Minibinder design against a bacterial L7/L12 domain-containing protein

The target is a bacterial protein annotated as containing a ribosomal protein L7/L12 C-terminal domain, and the sequence used here may be just one domain of it.

Target sequence: MVEKKIVDPKHYGLPPRTVLIKMGQKKFIIVIKRKSRIIMKDALMILKKAEIIKTKISGASVELEITAPICSKSIKFLKENGIKILKEIQD

The site consists mainly of strands and their adjoining loops, where hydrophobic side chains lie among lysines and glutamates. The binder is an 80-residue minibinder.

Starting design: NNNFFKDEFKDIPVEFVPLKGTDIWVGYMLFEGIELYFYIDKNGRVIRTLASEPLSKKQRSYLSDLKEVAKDAFRRYIAQ

Computed backbone of the complex, before any changes:
């Protein structure tokens, strides 16, 4: 029923350059398409964005979609804070 | 073409949403607690797969079967 679409991040209180996908009413995916490795500085910013969404939309789930490598400390940090990491898998 | 694996997985639900502005659909499947997103083009081919967790070696061995489940579900979805 509900499409997967890029939405205006400003409607959710996020900076305008944030790539945000909405799936249904309460599932959100933050997309980071850069090639450089995701480190803890980035993970902290991602969590801040996720908390902004959750404050605005009660019961929201937030996932992270990346193509870049991500360091193990950042993986653990995001998962401990309820953010699943979506990565492309090889055949 | 292991029919045992295909039959074992044939009842796994796959939900589809269109990817706005494209000829691509995203199929969502929950497999052993892992979220799988299958990007399927208009020809029914899986062109991209995302997972919420790394797949174990055993789970990876099922991936072709899981893709076939998604493609079969996609054919029914678009036939409506």
């Amino acid at each position: 029923m509900v499409e997967k679409k890029i939405v205006d991040p400003k409607h959710y209180g996020l900076p305008p350059r944030t790539v945000l996908i909405k799936m249904g009413q309460k599932k959100f995916i933050i997309v980071i398409k850069r090639k450089s490795r995701i480190i803890m500085k980035d993970a902290l910013m991602i969590l801040k964005k996720a908390e902004i969404i959750k404050t605005k939309i009660s019961g929201a789930s937030v996932e992270l979609e990346i193509t870049a490598p991500i360091c193990s400390k950042s993986i653990k940090f995001l998962k401990e804070n309820g953010i699943k990491i979506l990565k492309e898998i090889q055949d | 073409n292991n029919n045992f694996f295909k039959d074992e997985f044939k009842d796994i639900p796959v939900e589809f949403v269109p990817l706005k502005g494209t000829d691509i659909w995203v199929g969502y499947m929950l497999f052993e607690g892992i979220e799988l997103y299958f990007y399927i083009d208009k020809n029914g081919r899986v062109i991209r797969t995302l997972a919420s967790e790394p797949l174990s070696k055993k789970q990876r061995s099922y991936l072709s079967d899981l893709k076939e489940v998604a493609k079969d579900a996609f054919r029914r979805y678009i036939a409506q």

At the start, the binder's fourth strand makes backbone hydrogen bonds with target Lys87 and Ile89, while its first strand lies against the target's N-terminus. All structures and outcomes come from comparing computed models of the complex, not from measurement.

The first mutant has phenylalanine in place of Leu63, in the binder's second helix. With this mutation, predicted binding is stronger than for the starting design. Both side chains rest against target Ile89, and the larger ring may cover it more fully. Binder Arg60 also gains a hydrogen bond to the backbone of target Asp91. This mutant becomes the running best.

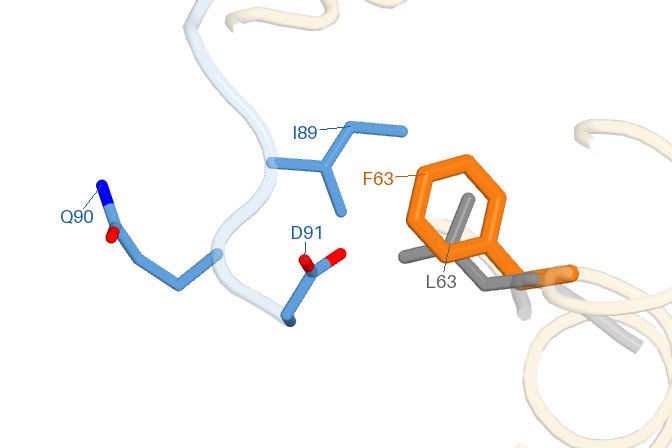
Phenylalanine in place of Leu63, with the old side chain gray, the new one orange, and target Ile89, Gln90 and Asp91 blue. Throughout, dashed lines are the polar contacts of just the one model drawn; the description keeps to bonds found in a majority of the models.

If valine in place of Thr49 and aspartate in place of Ser52 are engineered into this binder, the target is expected to find it a far looser partner. Thr49, in the fourth strand, pairs with target Ile89, and Ser52, in the following loop, touches target Lys84. The mutant has no reliable docked structure, so contacts cannot show which mutation is responsible.

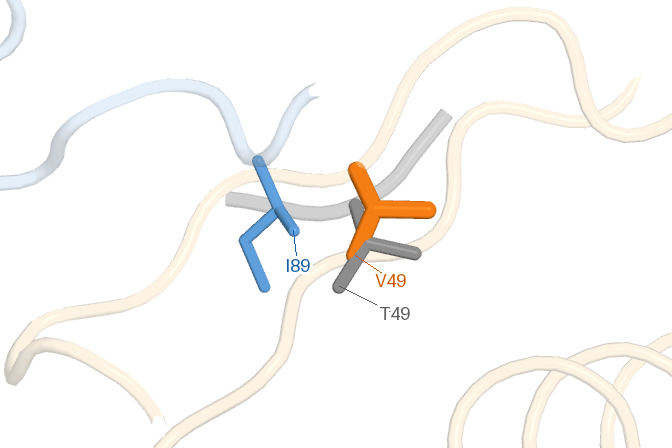
Valine in place of Thr49, beside target Ile89.

Introducing tyrosine in place of Pro18 and tryptophan in place of Glu53 is predicted to leave binding about the same. In the first strand, position 18 gives up its contacts with target Glu3 and Lys4. Loop position 53 trades a salt bridge with target Lys79 for a backbone hydrogen bond to Ile85 and packing against Ile85 and Lys87. Gains and losses may cancel, and neither mutation is kept.

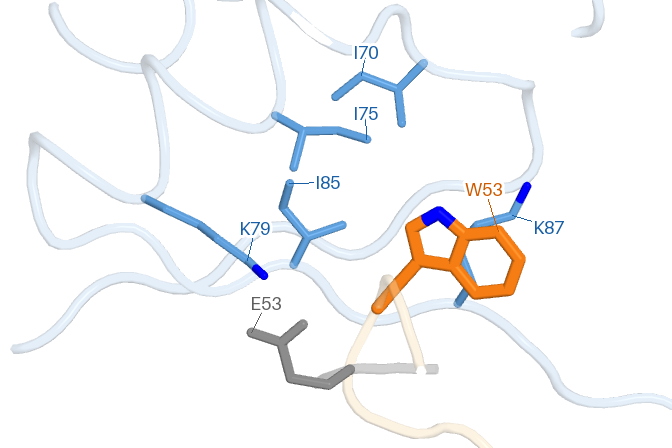
Tryptophan in place of Glu53, with target Lys79, Ile85 and Lys87.

With serine in place of Ala51, glutamate in place of Ser52 and arginine in place of Phe63, modelled binding is far weaker than for the running best. No convincing complex emerges. Ala51 and Phe63 both lie against target Ile89, so polar replacements plausibly spoil a hydrophobic cluster, though the glutamate may contribute too.

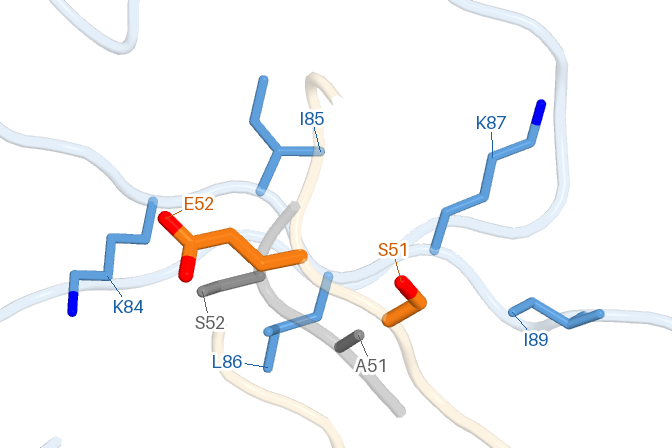
Serine in place of Ala51 and glutamate in place of Ser52, with target Lys84, Lys87 and Ile89.

If the third strand takes arginine in place of Glu35 and serine in place of Tyr39, the binder is predicted to be a much looser partner. Glu35 forms salt bridges with target Lys27 and Lys84, and Tyr39 hydrogen-bonds to target Lys4. The mutant's placement is uncertain, but a positive charge between lysines is a likely liability.

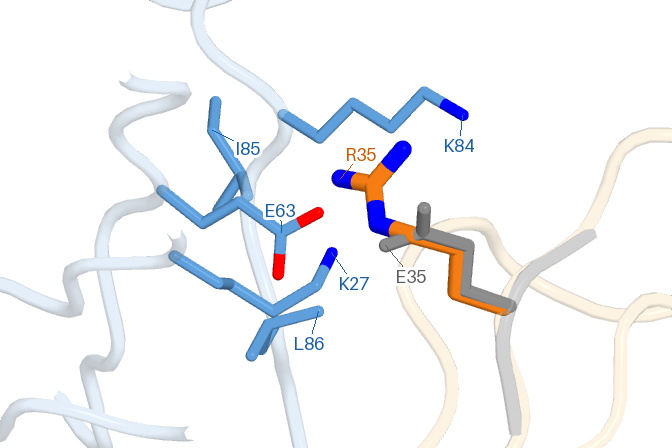
Arginine in place of Glu35, laid onto the earlier pose near target Lys27, Glu63 and Lys84.

Introducing tyrosine in place of Lys20 and histidine in place of Lys67 lowers computed binding. Loop residue Tyr20 touches target Lys4 and Lys5 but lacks the lysine's backbone hydrogen bond to Lys4, and binder Pro18 loses its own. In the second helix, His67 drops the salt bridge with target Asp91. Either loss could account for the result.

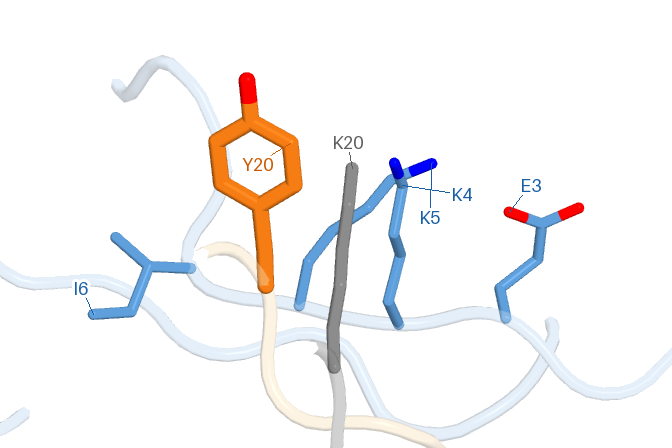
Tyrosine in place of Lys20, with target Glu3, Lys4, Lys5 and Ile6.

With arginine in place of Tyr37, phenylalanine in place of Tyr39 and threonine in place of Leu50, predicted binding is far weaker than for the running best. In the third strand, Tyr37 touches target Met23 and Leu86 and hydrogen-bonds to Lys27 and Glu63, while Tyr39 bonds to target Lys4. In the fourth, Leu50 lies across target Glu65 and Leu86 through Glu88. The mutant cannot be placed reliably, and the three effects cannot be separated.

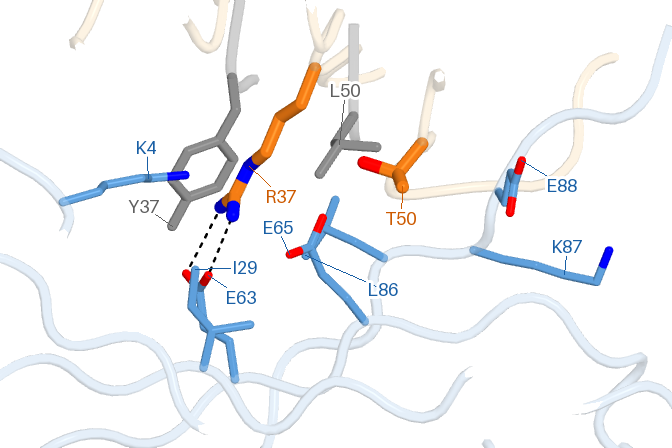
Arginine in place of Tyr37 and threonine in place of Leu50, with target Glu63, Glu65 and Leu86.

If the binder carries glutamate in place of Val17, arginine in place of Tyr37 and lysine in place of Arg48, the target is expected to find it an essentially unchanged partner. Arg37 forms a salt bridge with target Glu63 and still touches Leu86, so arginine can fit here. However, Lys48 loses the salt bridge with target Glu88, and binder Pro18 and Lys20 lose their backbone bonds to target Lys4. None of the three is kept.

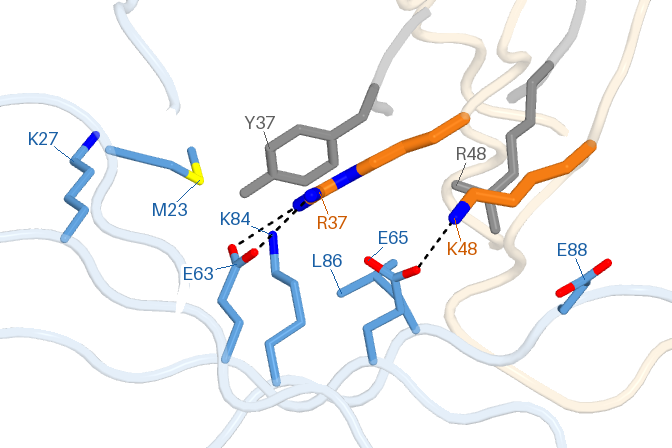
Arginine in place of Tyr37 and lysine in place of Arg48, with target Glu63, Glu65, Leu86 and Glu88.

Introducing valine in place of Thr49 and glutamate in place of Leu50 is predicted to lower binding sharply. There is no dependable model of this complex. Glutamate would put a negative charge between target Glu65 and Glu88 and remove hydrophobic cover from Leu86, which makes it the likelier cause.

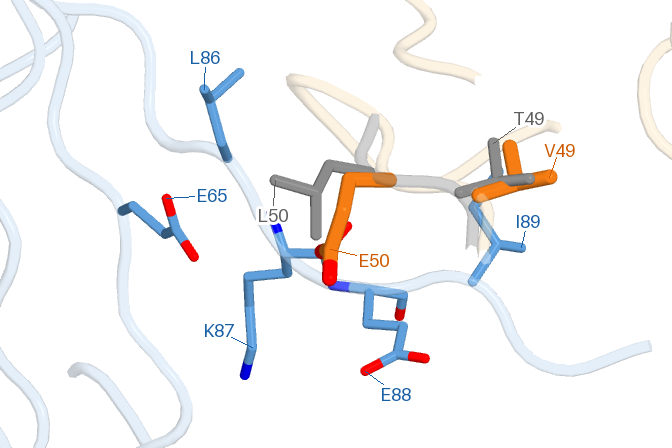
Glutamate in place of Leu50 and valine in place of Thr49, laid onto the earlier pose near target Glu65, Leu86, Glu88 and Ile89.

With valine in place of Leu55, computed binding is far weaker than for the running best. Leu55 reaches from a loop to target Ile89. Valine may be too short to do so, or its branching may alter the loop, but without a trustworthy pose the size of the loss is unexplained.

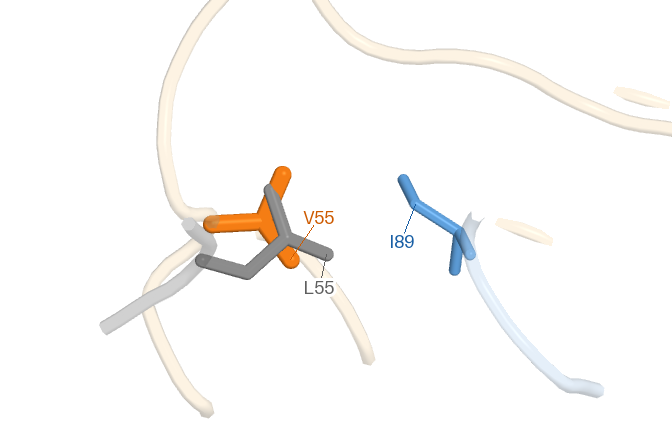
Valine in place of Leu55, beside target Ile89.

If valine in place of Thr49 is engineered in alone, the binder is predicted to be much the same partner. Valine has a similar shape and preserves both the backbone bond and the packing with target Ile89. It is not kept, but it points to Asp52 and Glu50 as the probable liabilities in the earlier pairs.

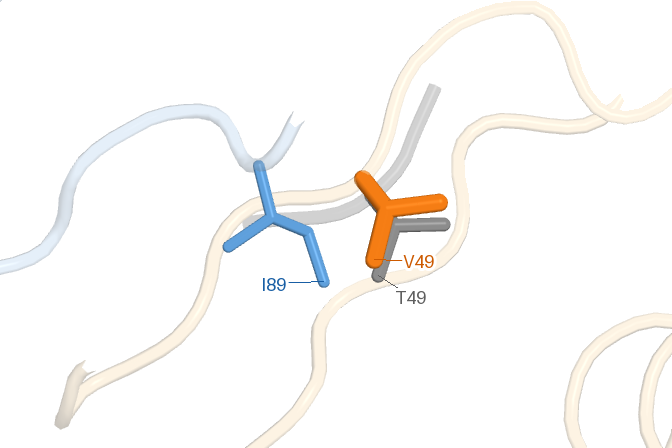
Valine in place of Thr49 as a single mutation, with target Ile89.

Introducing arginine in place of both Glu35 and Glu53, with proline in place of Leu55, greatly lowers modelled binding. The binder finds no well-defined position. The glutamates had paired with target Lys27, Lys84 and Lys79, so charge repulsion probably compounds the loss of Leu55 from target Ile89.

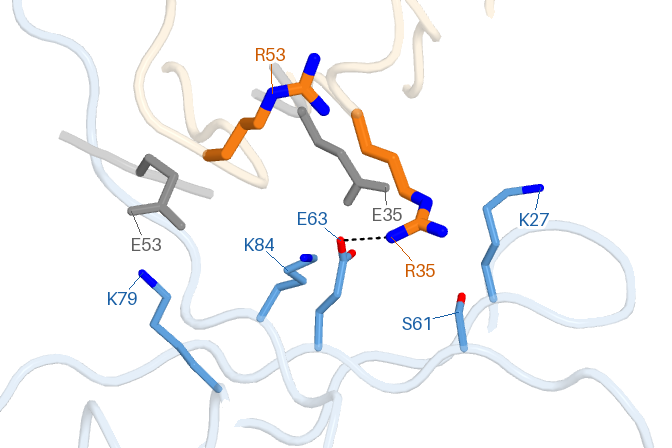
Arginine in place of Glu35 and Glu53, with target Lys27, Lys79 and Lys84.

With glutamate in place of Val17 and valine in place of Lys20, predicted binding is stronger than for the running best. The pose shifts, and binder residues 18 to 20 leave the target's N-terminus for its Ile21, Lys22 and Gly24. Glu17 forms a salt bridge with target Lys27, while Val20 and Pro18 make backbone bonds to target Lys22 and Gly24 respectively. Neither mutation can be credited alone, and both join Phe63 in the running best.

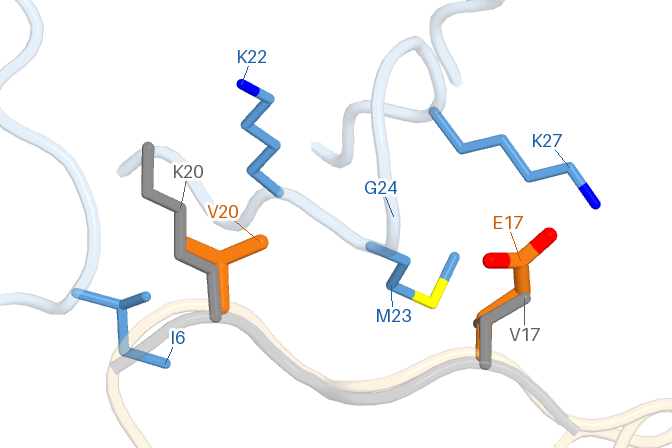
Valine in place of Lys20 and glutamate in place of Val17, with the old binder laid onto the new pose near target Lys22, Gly24 and Lys27.

If this binder receives alanine in place of Glu8, valine back in place of Glu17 and arginine in place of Tyr37, the target is expected to find it a far tighter partner. The pose shifts again, returning the first strand to target Val2, Glu3 and Lys4. Where Tyr37 hydrogen-bonded to target Glu63, Arg37 forms salt bridges with both Glu63 and Glu65, which may outweigh its closeness to target Lys4 and Lys84. Position 8, in the first helix, makes no lasting contact before or after. The individual contributions are unresolved, and all three mutations pass into the running best.

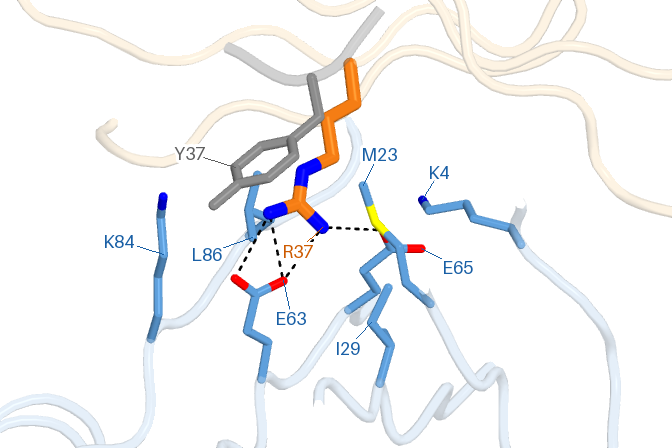
Arginine in place of Tyr37, with target Lys4, Glu63, Glu65, Lys84 and Leu86.

Introducing alanine in place of Val17 and phenylalanine in place of both Tyr28 and Glu35 is predicted to lower binding steeply. Ala17 no longer reaches target Val2 or Glu3. Phe28, in the second strand, lacks the hydroxyl that bonded to target Lys4, and Phe35 touches target Lys84 without the salt bridge. Each loss may contribute.

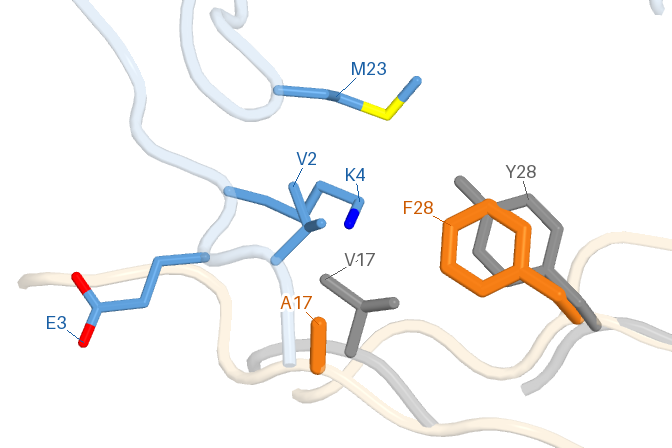
Alanine in place of Val17 and phenylalanine in place of Tyr28, with target Val2, Glu3, Lys4 and Met23.

With histidine in place of Val17, asparagine in place of Arg37 and tryptophan in place of Leu50, modelled binding is far weaker than for the running best. His17 gains a hydrogen bond to the backbone of target Val2 but leaves Glu3 and Lys4, and Trp50 extends to target Ile66 and Thr67. Asn37 only grazes the target, and the added contacts apparently do not make up for losses that include both of the arginine's salt bridges.

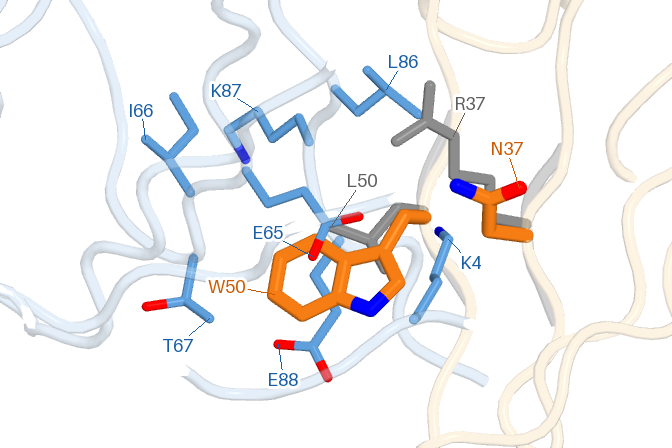
Tryptophan in place of Leu50 and asparagine in place of Arg37, with target Glu65, Ile66, Thr67 and Leu86.

If isoleucine in place of Pro18 and tryptophan in place of Thr49 are engineered in, the binder is predicted to be a looser partner. Both positions keep their backbone bonds, and Trp49 adds packing against target Ile89. However, position 18 leaves target Glu3, Val17 leaves target Val2, and Arg48 loses its salt bridge with target Glu88. These scattered losses may outweigh the gain.

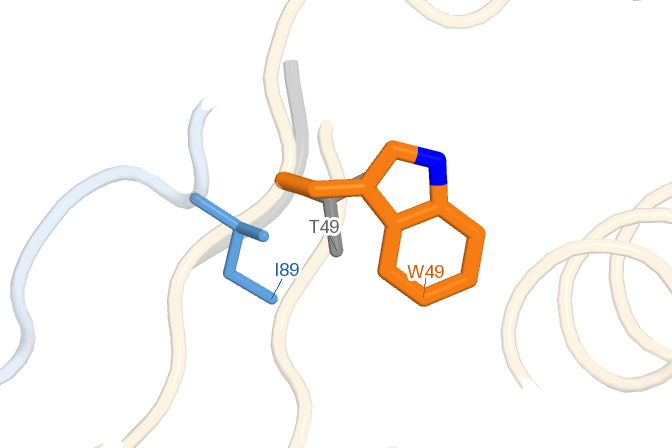
Tryptophan in place of Thr49, beside target Ile89.

The best design overall has alanine in place of Glu8, valine in place of Lys20, arginine in place of Tyr37 and phenylalanine in place of Leu63. Its predicted binding is far stronger than that of the starting design, and its interface is modelled with confidence.

Final design: NNNFFKDAFKDIPVEFVPLVGTDIWVGYMLFEGIELRFYIDKNGRVIRTLASEPLSKKQRSYFSDLKEVAKDAFRRYIAQ

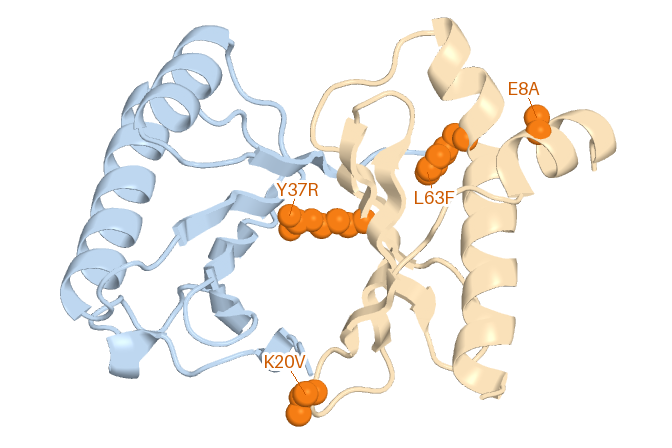
The final complex, with the target pale blue, the binder pale orange and the side chains that differ from the start as orange spheres.

The predictions favor a binder that pairs its backbone with two stretches of the target: positions 49 and 51 with target Ile89 and Lys87, and positions 18 and 20 with target Lys4. They favor hydrophobic side chains around target Ile89, supplied by Ala51, Leu55 and Phe63, with single mutations supporting the last two. Leucine at 50 covers target Leu86, and position 49 accepts threonine or valine. Near the target's N-terminus, the best model uses valines at 17 and 20 and a hydrogen bond from Tyr28.

The predictions also favor matched charges, although this evidence comes from combined mutations. Arg37 meets target Glu63 and Glu65, Glu35 and Glu53 meet target Lys84 and Lys79, and Arg48 and Lys67 meet target Glu88 and Asp91. The clearest thing to avoid is shortening Leu55 to valine. With less certainty, the models disfavor acidic residues at 50 or 52, polar residues at 51 and 63, loss of the negative charge at 35, and a short neutral side chain at 37.